Scientist: What surface of the head decoration protein does this minibinder cover?

Colleague: It lies across the target's N-terminal stretch, its C-terminal tail and the neighbouring strands.

Scientist: The target sequence is MSSRQDFAPKLVGTTGQVTFEFLGELAVGETISTEVVTAAVYSGTDAAPSALIDGAAASSGTQVTQALTGGEEGVIYKLTCTITTSAGNTLVKTGFLAVIPDLP

The starting binder, our first parent sequence, is MSEKEYKKYIKKYKKKMGNKFTSSLAGSKYFLKFAEYEKKGDEKKLVEAVKEMIEDYKKSGDEEAYMGKFEYAVYIAYKNDFKNLSKVLEELD

Predicted starting complex, target first:
């Protein structure tokens, strides 16, 4: 099962974090075993979209968190979170993250 | 939209952003529409899409689902100097 999420835009040059919630997709007692978040360009230009991903994803309870860094101004990234569970299921959530400039 | 106006919007956005990198399905289509219409330079369609988004927000009351799309529309208005879009966004602010 997968669903789509949108994230509030990240500011260029900042660090941030996204959270994927799987509570509604996990059975009682079912836990997250592995978790990976990847980034691809949906709109705009970025030759190395994987650079948005800052280190490994982490799970806590029914949530996966992923730190983010970098990002190209004006790009919309598609973030994909793939988990495996204690029951042997593979579940996927996707979301869109835009990167916008901060003009102090 | 001017740089001065954009700075005002981004300041408000930064104050609200905190750790709120969350989303809902209710707003998903608007990022895609905004990206498509910006690419085509279709300001009329952008204005229509923003107005549609605001009506959906009024029905749901879910600020978190729409906050990011609003700010992205602001960025589009600034980047492309879309004056009609800027006026609509200002009215909804």
């Amino acid at each position: 099962m997968s669903s789509r999420q949108d994230f509030a835009p990240k500011l260029v040059g900042t660090t941030g974090q996204v959270t994927f919630e799987f509570l509604g997709e996990l059975a009682v007692g079912e836990t997250i075993s592995t978790e990976v978040v990847t980034a691809a360009v949906y709109s705009g230009t970025d030759a190395a979209p994987s650079a948005l991903i800052d280190g490994a994803a982490a799970s806590s309870g029914t949530q996966v968190t992923q730190a983010l860094t970098g990002g190209e101004e004006g790009v919309i990234y598609k973030l994909t979170c793939t988990i495996t569970t204690s029951a042997g299921n593979t579940l996927v959530k996707t979301g869109f993250l835009a990167v916008i400039p901060d003009l102090p | 939209m001017s740089e001065k106006e954009y700075k005002k919007y981004i300041k408000k956005y930064k104050k609200k952003m905190g750790n709120k990198f969350t989303s809902s399905l209710a707003g998903s289509k608007y990022f895609l529409k905004f990206a498509e219409y910006e690419k085509k330079g279709d300001e009329k369609k952008l204005v229509e899409a923003v107005k549609e988004m605001i009506e959906d927000y009024k029905k749901s009351g879910d600020e978190e689902a729409y906050m990011g799309k609003f700010e992205y529309a602001v960025y589009i208005a600034y980047k492309n100097d879309f004056k009609n879009l800027s006026k609509v966004l200002e009215e909804l602010d």

How should I read the comparisons?

Colleague: Each mutant is compared with the parent sequence, the best binder so far. Structures and outcomes alike are computed, not measured in an assay.

Scientist: What about phenylalanine in place of Glu3, in the binder's first helix?

Colleague: Glu3 only grazes target Leu103. The mutant ranks lower. The ring reaches target Pro104, but binder Lys7 loses its hold there and binder Tyr6 leaves target Leu103, so the new contact may displace better ones.

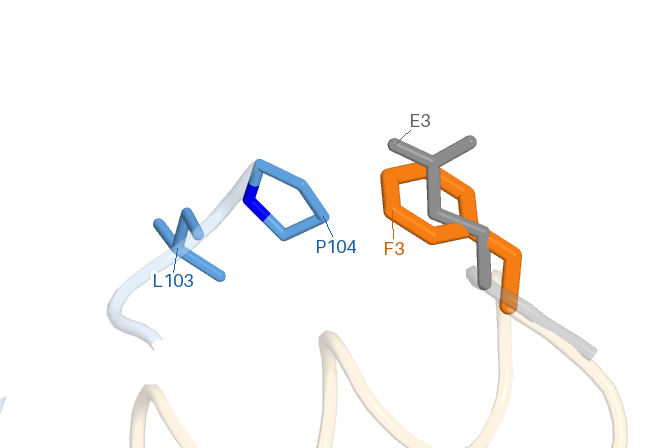
Phenylalanine in place of Glu3 near target Leu103 and Pro104, with the old side chain gray, the new one orange and target residues blue. In every panel, a dashed line is a polar contact in that particular model; the text counts only contacts that most of the models share.

Scientist: And phenylalanine in place of Met17?

Colleague: Met17, in the loop after the first helix, has no lasting target contact. Predicted binding is unchanged. The ring just brushes target Ala8, probably burying too little surface to matter.

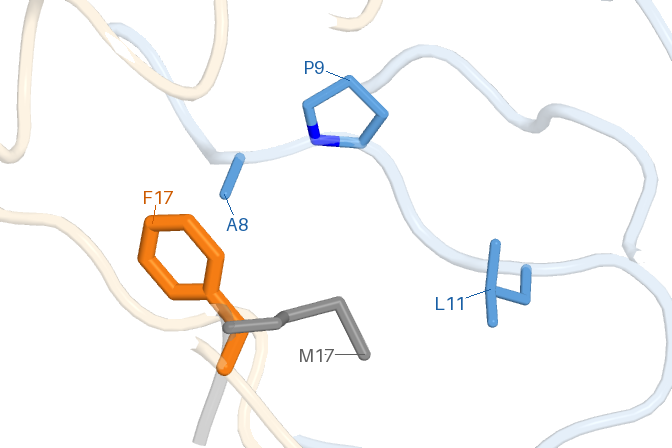
Phenylalanine in place of Met17, with target Ala8, Pro9 and Leu11.

Scientist: How does histidine in place of Tyr72 fare?

Colleague: Tyr72, in the fourth helix, rests against target Ile76 and Ala98. The mutant ranks about level. Histidine keeps only the Ala98 contact, suggesting that the full tyrosine is dispensable.

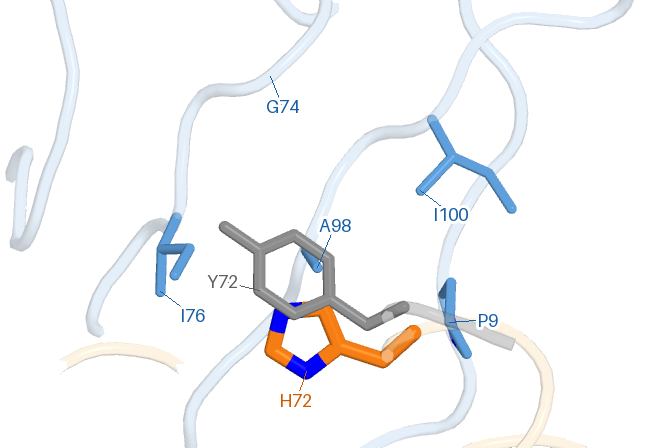
Histidine in place of Tyr72, with target Pro9, Gly74, Ile76, Ala98 and Ile100.

Scientist: Methionine in place of Lys20?

Colleague: This loop lysine makes no consistent contact, and the mutation leaves predicted binding as it is. Methionine also stays clear of the target, which likely explains the indifference.

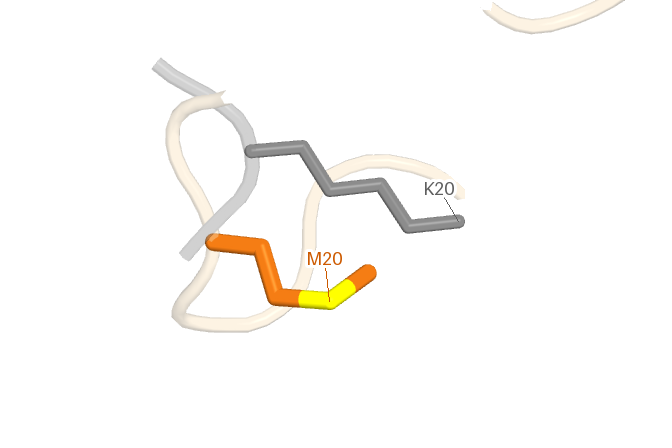
Methionine in place of Lys20, with no target residue close enough to draw.

Scientist: Take arginine in place of Tyr6, with glutamine in place of Glu71.

Colleague: Tyr6, in the first helix, lies against target Pro101 and Leu103 and hydrogen-bonds to the Pro101 backbone. Glu71, in the fourth, skims target Ile100. Predicted binding is sharply reduced, and the binder has no reliable placement. Losing the ring against the tail is a plausible cause, but the mutations aren't separated.

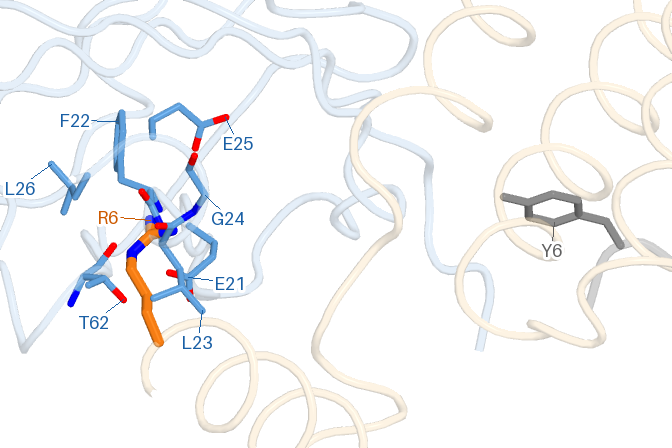
Arginine in place of Tyr6, the mutant overlaid on the parent's pose, with target Glu21 through Leu26 and Thr62.

Scientist: What about tyrosine in place of Leu32, plus lysine in place of Gly68?

Colleague: Leu32, in the second helix, nestles against target Tyr42 and Phe96, while Gly68, in the fourth, lightly touches target Ala8 and Pro9. The pair ranks lower. Tyrosine keeps both aromatic partners and hydrogen-bonds to target Arg4, and lysine reaches target Phe7 and Ala8. These added contacts don't explain the drop.

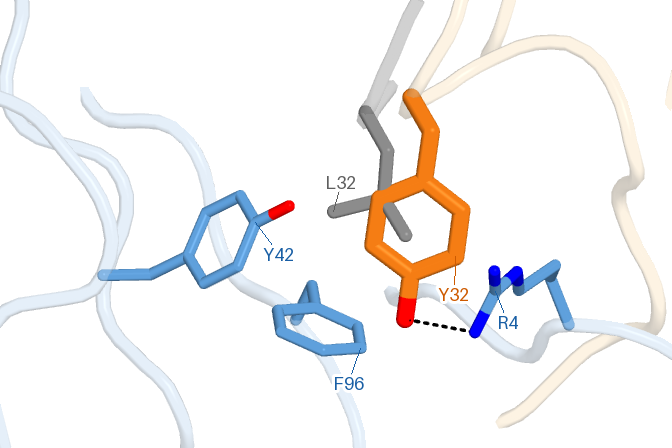
Tyrosine in place of Leu32, with target Arg4, Tyr42 and Phe96.

Scientist: Suppose we put glutamine in place of Met17.

Colleague: The methionine has no regular partner on the target. This mutation is expected to enhance affinity, and the mutant becomes the parent sequence. Glutamine barely reaches target Ala8, but binder Phe21 gains a backbone hydrogen bond with target Gln17. Since phenylalanine at position 17 makes no difference, a polar residue may help by settling the loop.

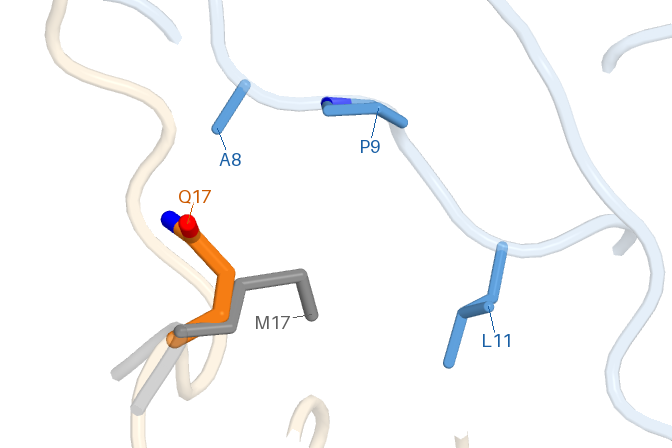
Glutamine in place of Met17, with target Ala8, Pro9 and Leu11.

Scientist: How about alanine in place of Ser28, with arginine in place of Tyr75?

Colleague: Ser28, in the second helix, now just grazes target Asp6. Tyr75, in the fourth, hydrogen-bonds to target Glu73 and lies against it, Gly74, Ile100 and Pro101. The mutant ranks far lower, with no dependable binding arrangement. Tyr75 has more to lose, so I suspect that mutation, though neither is isolated.

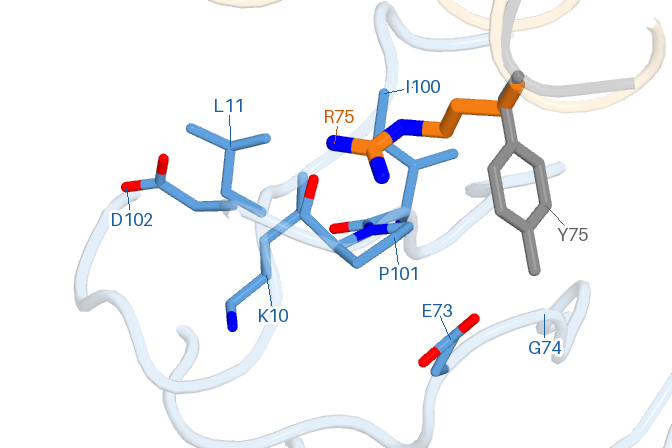
Arginine in place of Tyr75, the mutant overlaid on the parent's pose, with target residues including Glu73, Gly74, Ile100 and Pro101.

Scientist: Lysine in place of Ile10?

Colleague: Ile10, in the first helix, contacts target Leu11 and Asp102. The mutation is expected to reduce affinity. Lysine trades both for target Ile100 and forms no salt bridge with Asp102. A branched hydrophobic side chain probably fits better beside Leu11.

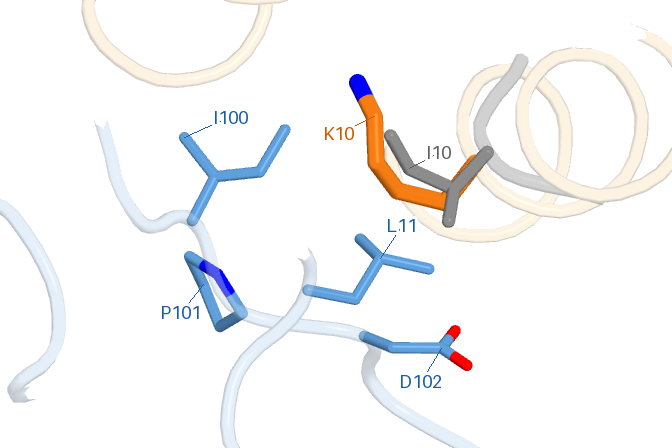
Lysine in place of Ile10, with target Leu11, Ile100, Pro101 and Asp102.

Scientist: And isoleucine in place of Lys7?

Colleague: Lys7, in the same helix, runs along target Leu103 and Pro104 and hydrogen-bonds to the Pro104 backbone. Predicted binding is reduced. Isoleucine retains only Leu103, apparently lacking the reach and the donor group to hold the target's C-terminus.

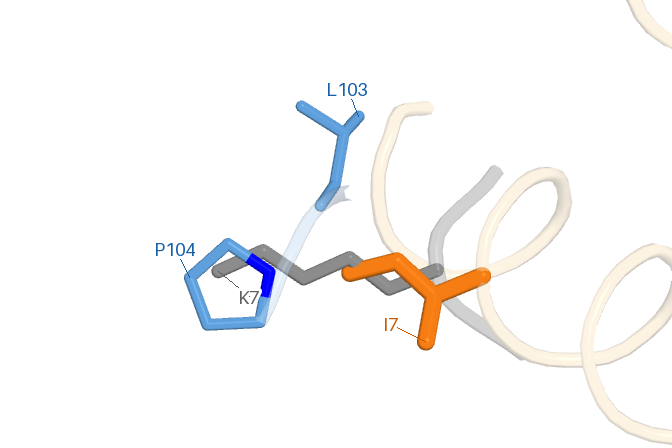
Isoleucine in place of Lys7, with target Leu103 and Pro104.

Scientist: What happens with glutamine in place of Tyr72?

Colleague: In this parent sequence, Tyr72 leans on target Ala98 and Ile100. The mutant ranks lower. Glutamine leaves both and only brushes target Pro9. A flexible amide may cover this nonpolar patch less well than tyrosine or histidine.

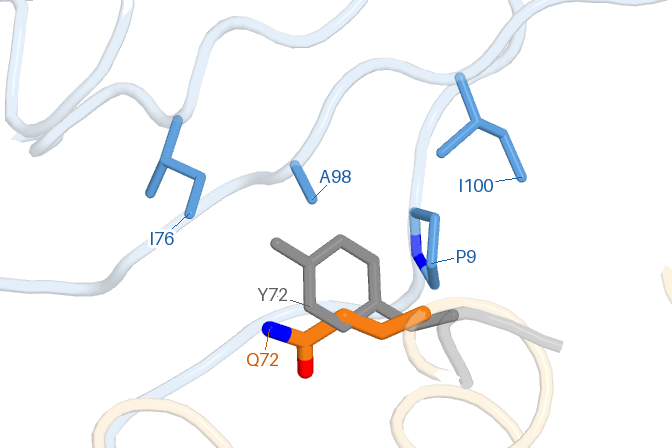
Glutamine in place of Tyr72, with target Pro9, Ile76, Ala98 and Ile100.

Scientist: Leucine in place of Tyr13?

Colleague: Tyr13, in the first helix, sits against target Pro9 and hydrogen-bonds to its backbone. Predicted binding is greatly reduced. Leucine loses both interactions and merely skims target Leu11 and Ile100, suggesting that the ring, the hydroxyl or both matter.

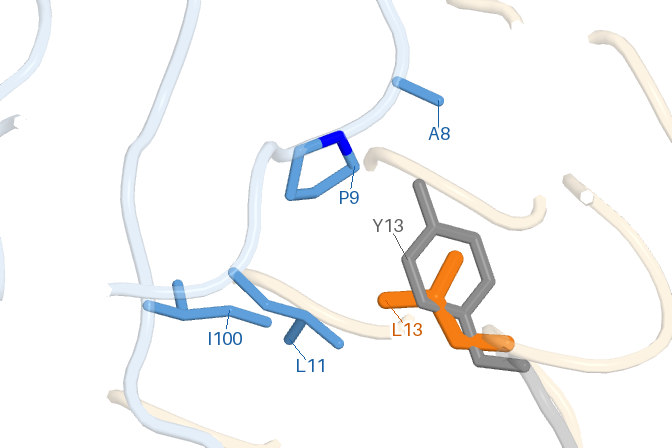
Leucine in place of Tyr13, with target Ala8, Pro9, Leu11 and Ile100.

Scientist: Then phenylalanine in place of Tyr13, with tyrosine in place of Lys20?

Colleague: Tyr13 has that same grip on target Pro9, and Lys20 has no persistent partner. The pair ranks lower. Phenylalanine contacts target Ala8 and Pro9 without the hydrogen bond, and the new tyrosine grazes target Pro9 and Gln17. The milder loss than with leucine fits a role for both ring and hydroxyl, though the second mutation clouds that reading.

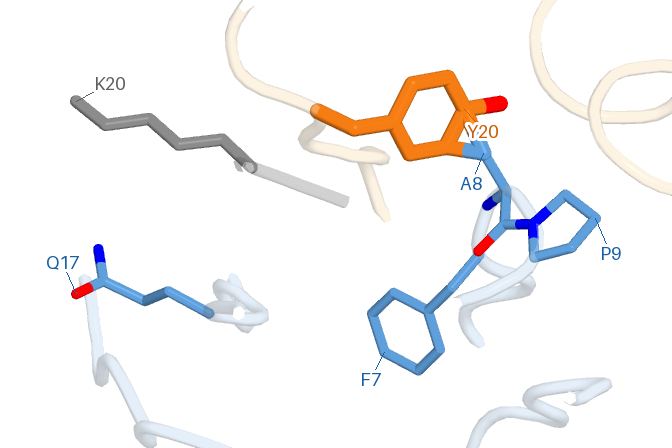
Tyrosine in place of Lys20, with target Phe7, Ala8, Pro9 and Gln17.

Scientist: What does glutamate in place of Phe21 do?

Colleague: Phe21, in the loop, touches target Ala8 through Lys10 and Gly16 through Val18, with a backbone hydrogen bond to target Gln17. The mutation is expected to reduce affinity. The binder shifts, and glutamate keeps contact only with target Gln17 and Val18. Partly burying a charge there is probably costly.

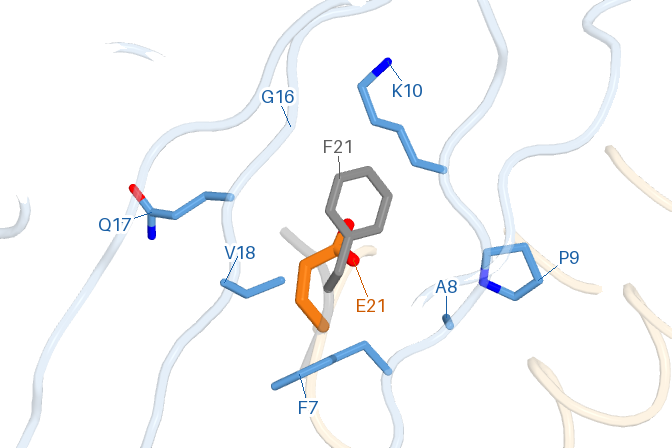
Glutamate in place of Phe21, with target Phe7 through Lys10 and Gly16 through Val18.

Scientist: Consider asparagine in place of Thr22, with leucine in place of Tyr72.

Colleague: Thr22, in the loop, makes no sustained contact, while Tyr72 meets target Ala98 and Ile100. Predicted binding is improved, and both mutations enter the parent sequence. Asparagine lightly touches target Gln17 and Thr19, and leucine skims target Pro9, Ala98 and Ile100. Binder Ala26 and Gly27 gain backbone hydrogen bonds with target Gln5 and Asp6, respectively. Better loop seating may be the reason, but neither mutation can take the credit alone.

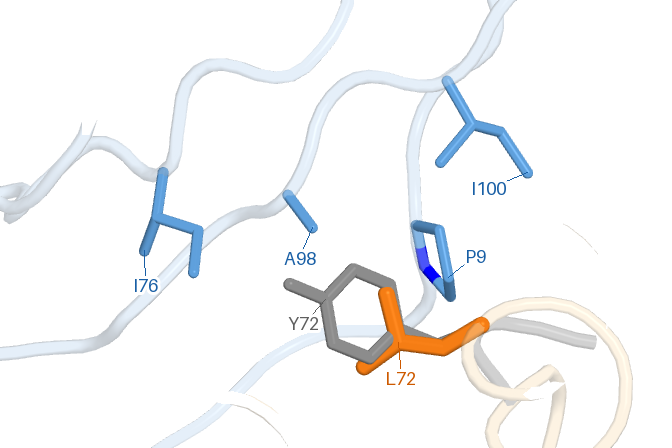
Leucine in place of Tyr72, with target Pro9, Ile76, Ala98 and Ile100.

Scientist: Valine in place of Ile10?

Colleague: Ile10 still touches target Leu11 and Asp102. The mutant ranks lower. Valine keeps Asp102 but, like lysine, loses Leu11, so the position seems to need isoleucine's length as well as its hydrophobicity.

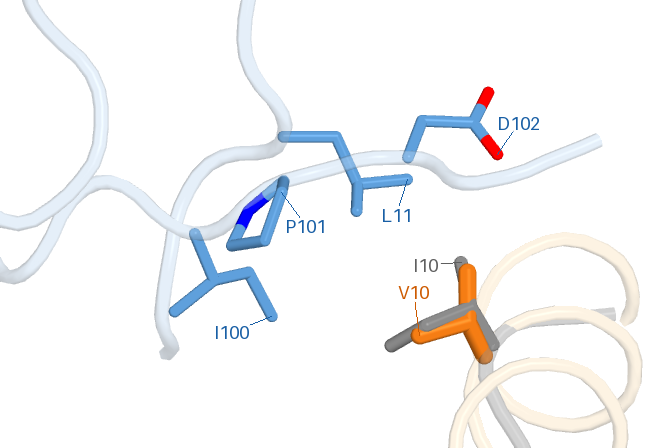
Valine in place of Ile10, with target Leu11, Ile100, Pro101 and Asp102.

Scientist: How about proline in place of Leu25, with glutamate in place of Ala26?

Colleague: In the loop, Leu25 contacts target Arg4 through Phe7 and Phe20, and its backbone hydrogen-bonds with target Thr19. Ala26 pairs with the backbone of target Gln5 and Asp6. Predicted binding is reduced. Neither new residue stays in contact. Proline's rigidity and missing amide hydrogen could disrupt the pairing, though glutamate may contribute.

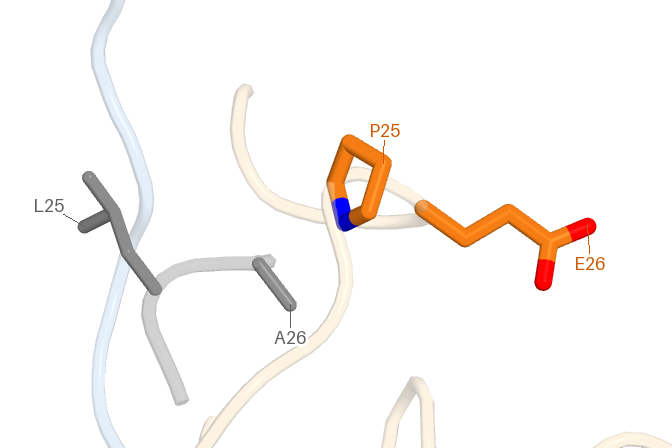
Proline and glutamate in place of Leu25 and Ala26, the parent overlaid on the new pose, with no target residue close enough to draw.

Scientist: And leucine in place of Phe21?

Colleague: Phe21 now touches target Ala8 through Lys10, Gln17, Val18 and Leu97, with backbone hydrogen bonds to target Thr15 and Gln17. The mutant ranks higher and becomes the parent sequence. Leucine contacts target Lys10 and Val18, and its backbone pairs with target Ala8 and Gln17. Binder Asn19 also pairs with target Gln17. A smaller side chain that, unlike glutamate, stays hydrophobic may let the loop fit better between the target segments.

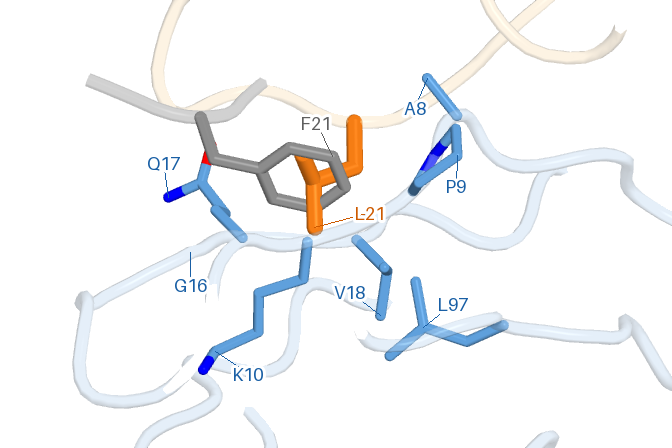
Leucine in place of Phe21, the parent overlaid on the new pose, with target residues including Ala8, Lys10, Gln17 and Val18.

Scientist: What about proline in place of Leu25 by itself?

Colleague: Leu25 lies along target Arg4, Gln5 and Asp6. The mutation is expected to reduce affinity. Proline keeps just a glancing contact with Asp6, so it is harmful even without the glutamate, probably through lost packing and a constrained backbone.

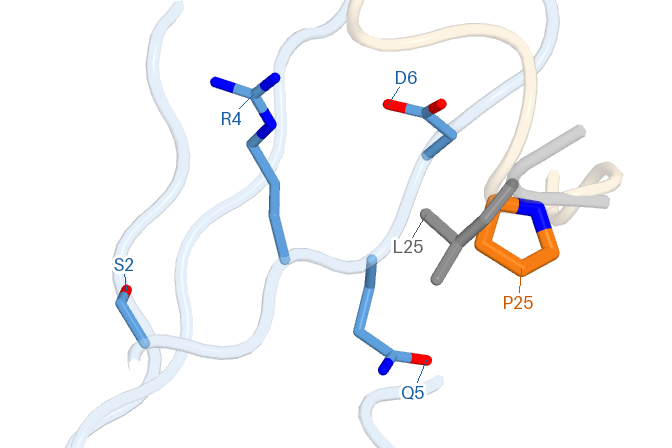
Proline in place of Leu25, with target Ser2, Arg4, Gln5 and Asp6.

Scientist: Which design is best overall?

Colleague: The one carrying glutamine in place of Met17, leucine in place of Phe21, asparagine in place of Thr22 and leucine in place of Tyr72. It ranks far higher than the start, with a confidently predicted interface.

Its sequence is MSEKEYKKYIKKYKKKQGNKLNSSLAGSKYFLKFAEYEKKGDEKKLVEAVKEMIEDYKKSGDEEAYMGKFELAVYIAYKNDFKNLSKVLEELD

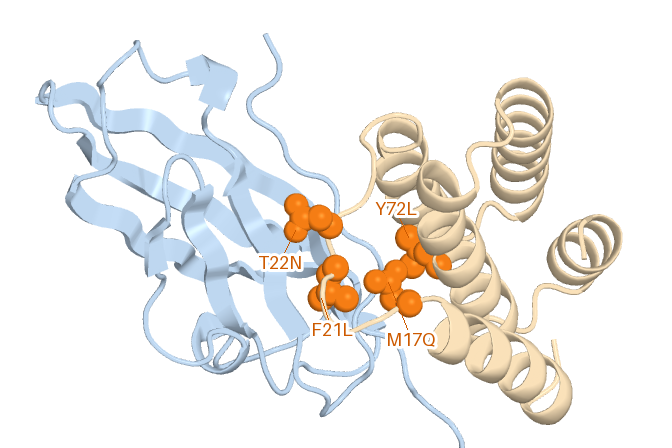
The final complex, with the target pale blue, the binder pale orange and side chains that differ from the start as orange spheres.

Scientist: So what does this target want from a binder?

Colleague: Along the target's tail, the predictions favor keeping binder Tyr6 and Tyr75, aromatic residues that also hydrogen-bond, although each is changed only alongside another mutation. They favor the long hydrogen-bond donor Lys7 at target Pro104, a full-sized hydrophobic Ile10 beside target Leu11, and Tyr13's ring and hydroxyl at target Pro9.

In the binder's loop, they favor backbone pairing with target Asp6, Ala8 and Gln17, with polar glutamine at position 17 and leucines at 21 and 25. Asn22 and Leu72 are supported only as a pair. Binder Phe31 and Leu32 cover the hydrophobic surface around target Phe96, while binder Lys14 and Lys69 form salt bridges with target Asp102 and Asp6, respectively, though none of these four is mutated alone.

The predictions argue against charge at binder positions 10 and 21, a shorter side chain at 10, leucine at 13, proline at 25, glutamine at 72, and hydrophobic replacements at 3 or 7 that loosen Lys7's hold on the target's C-terminus.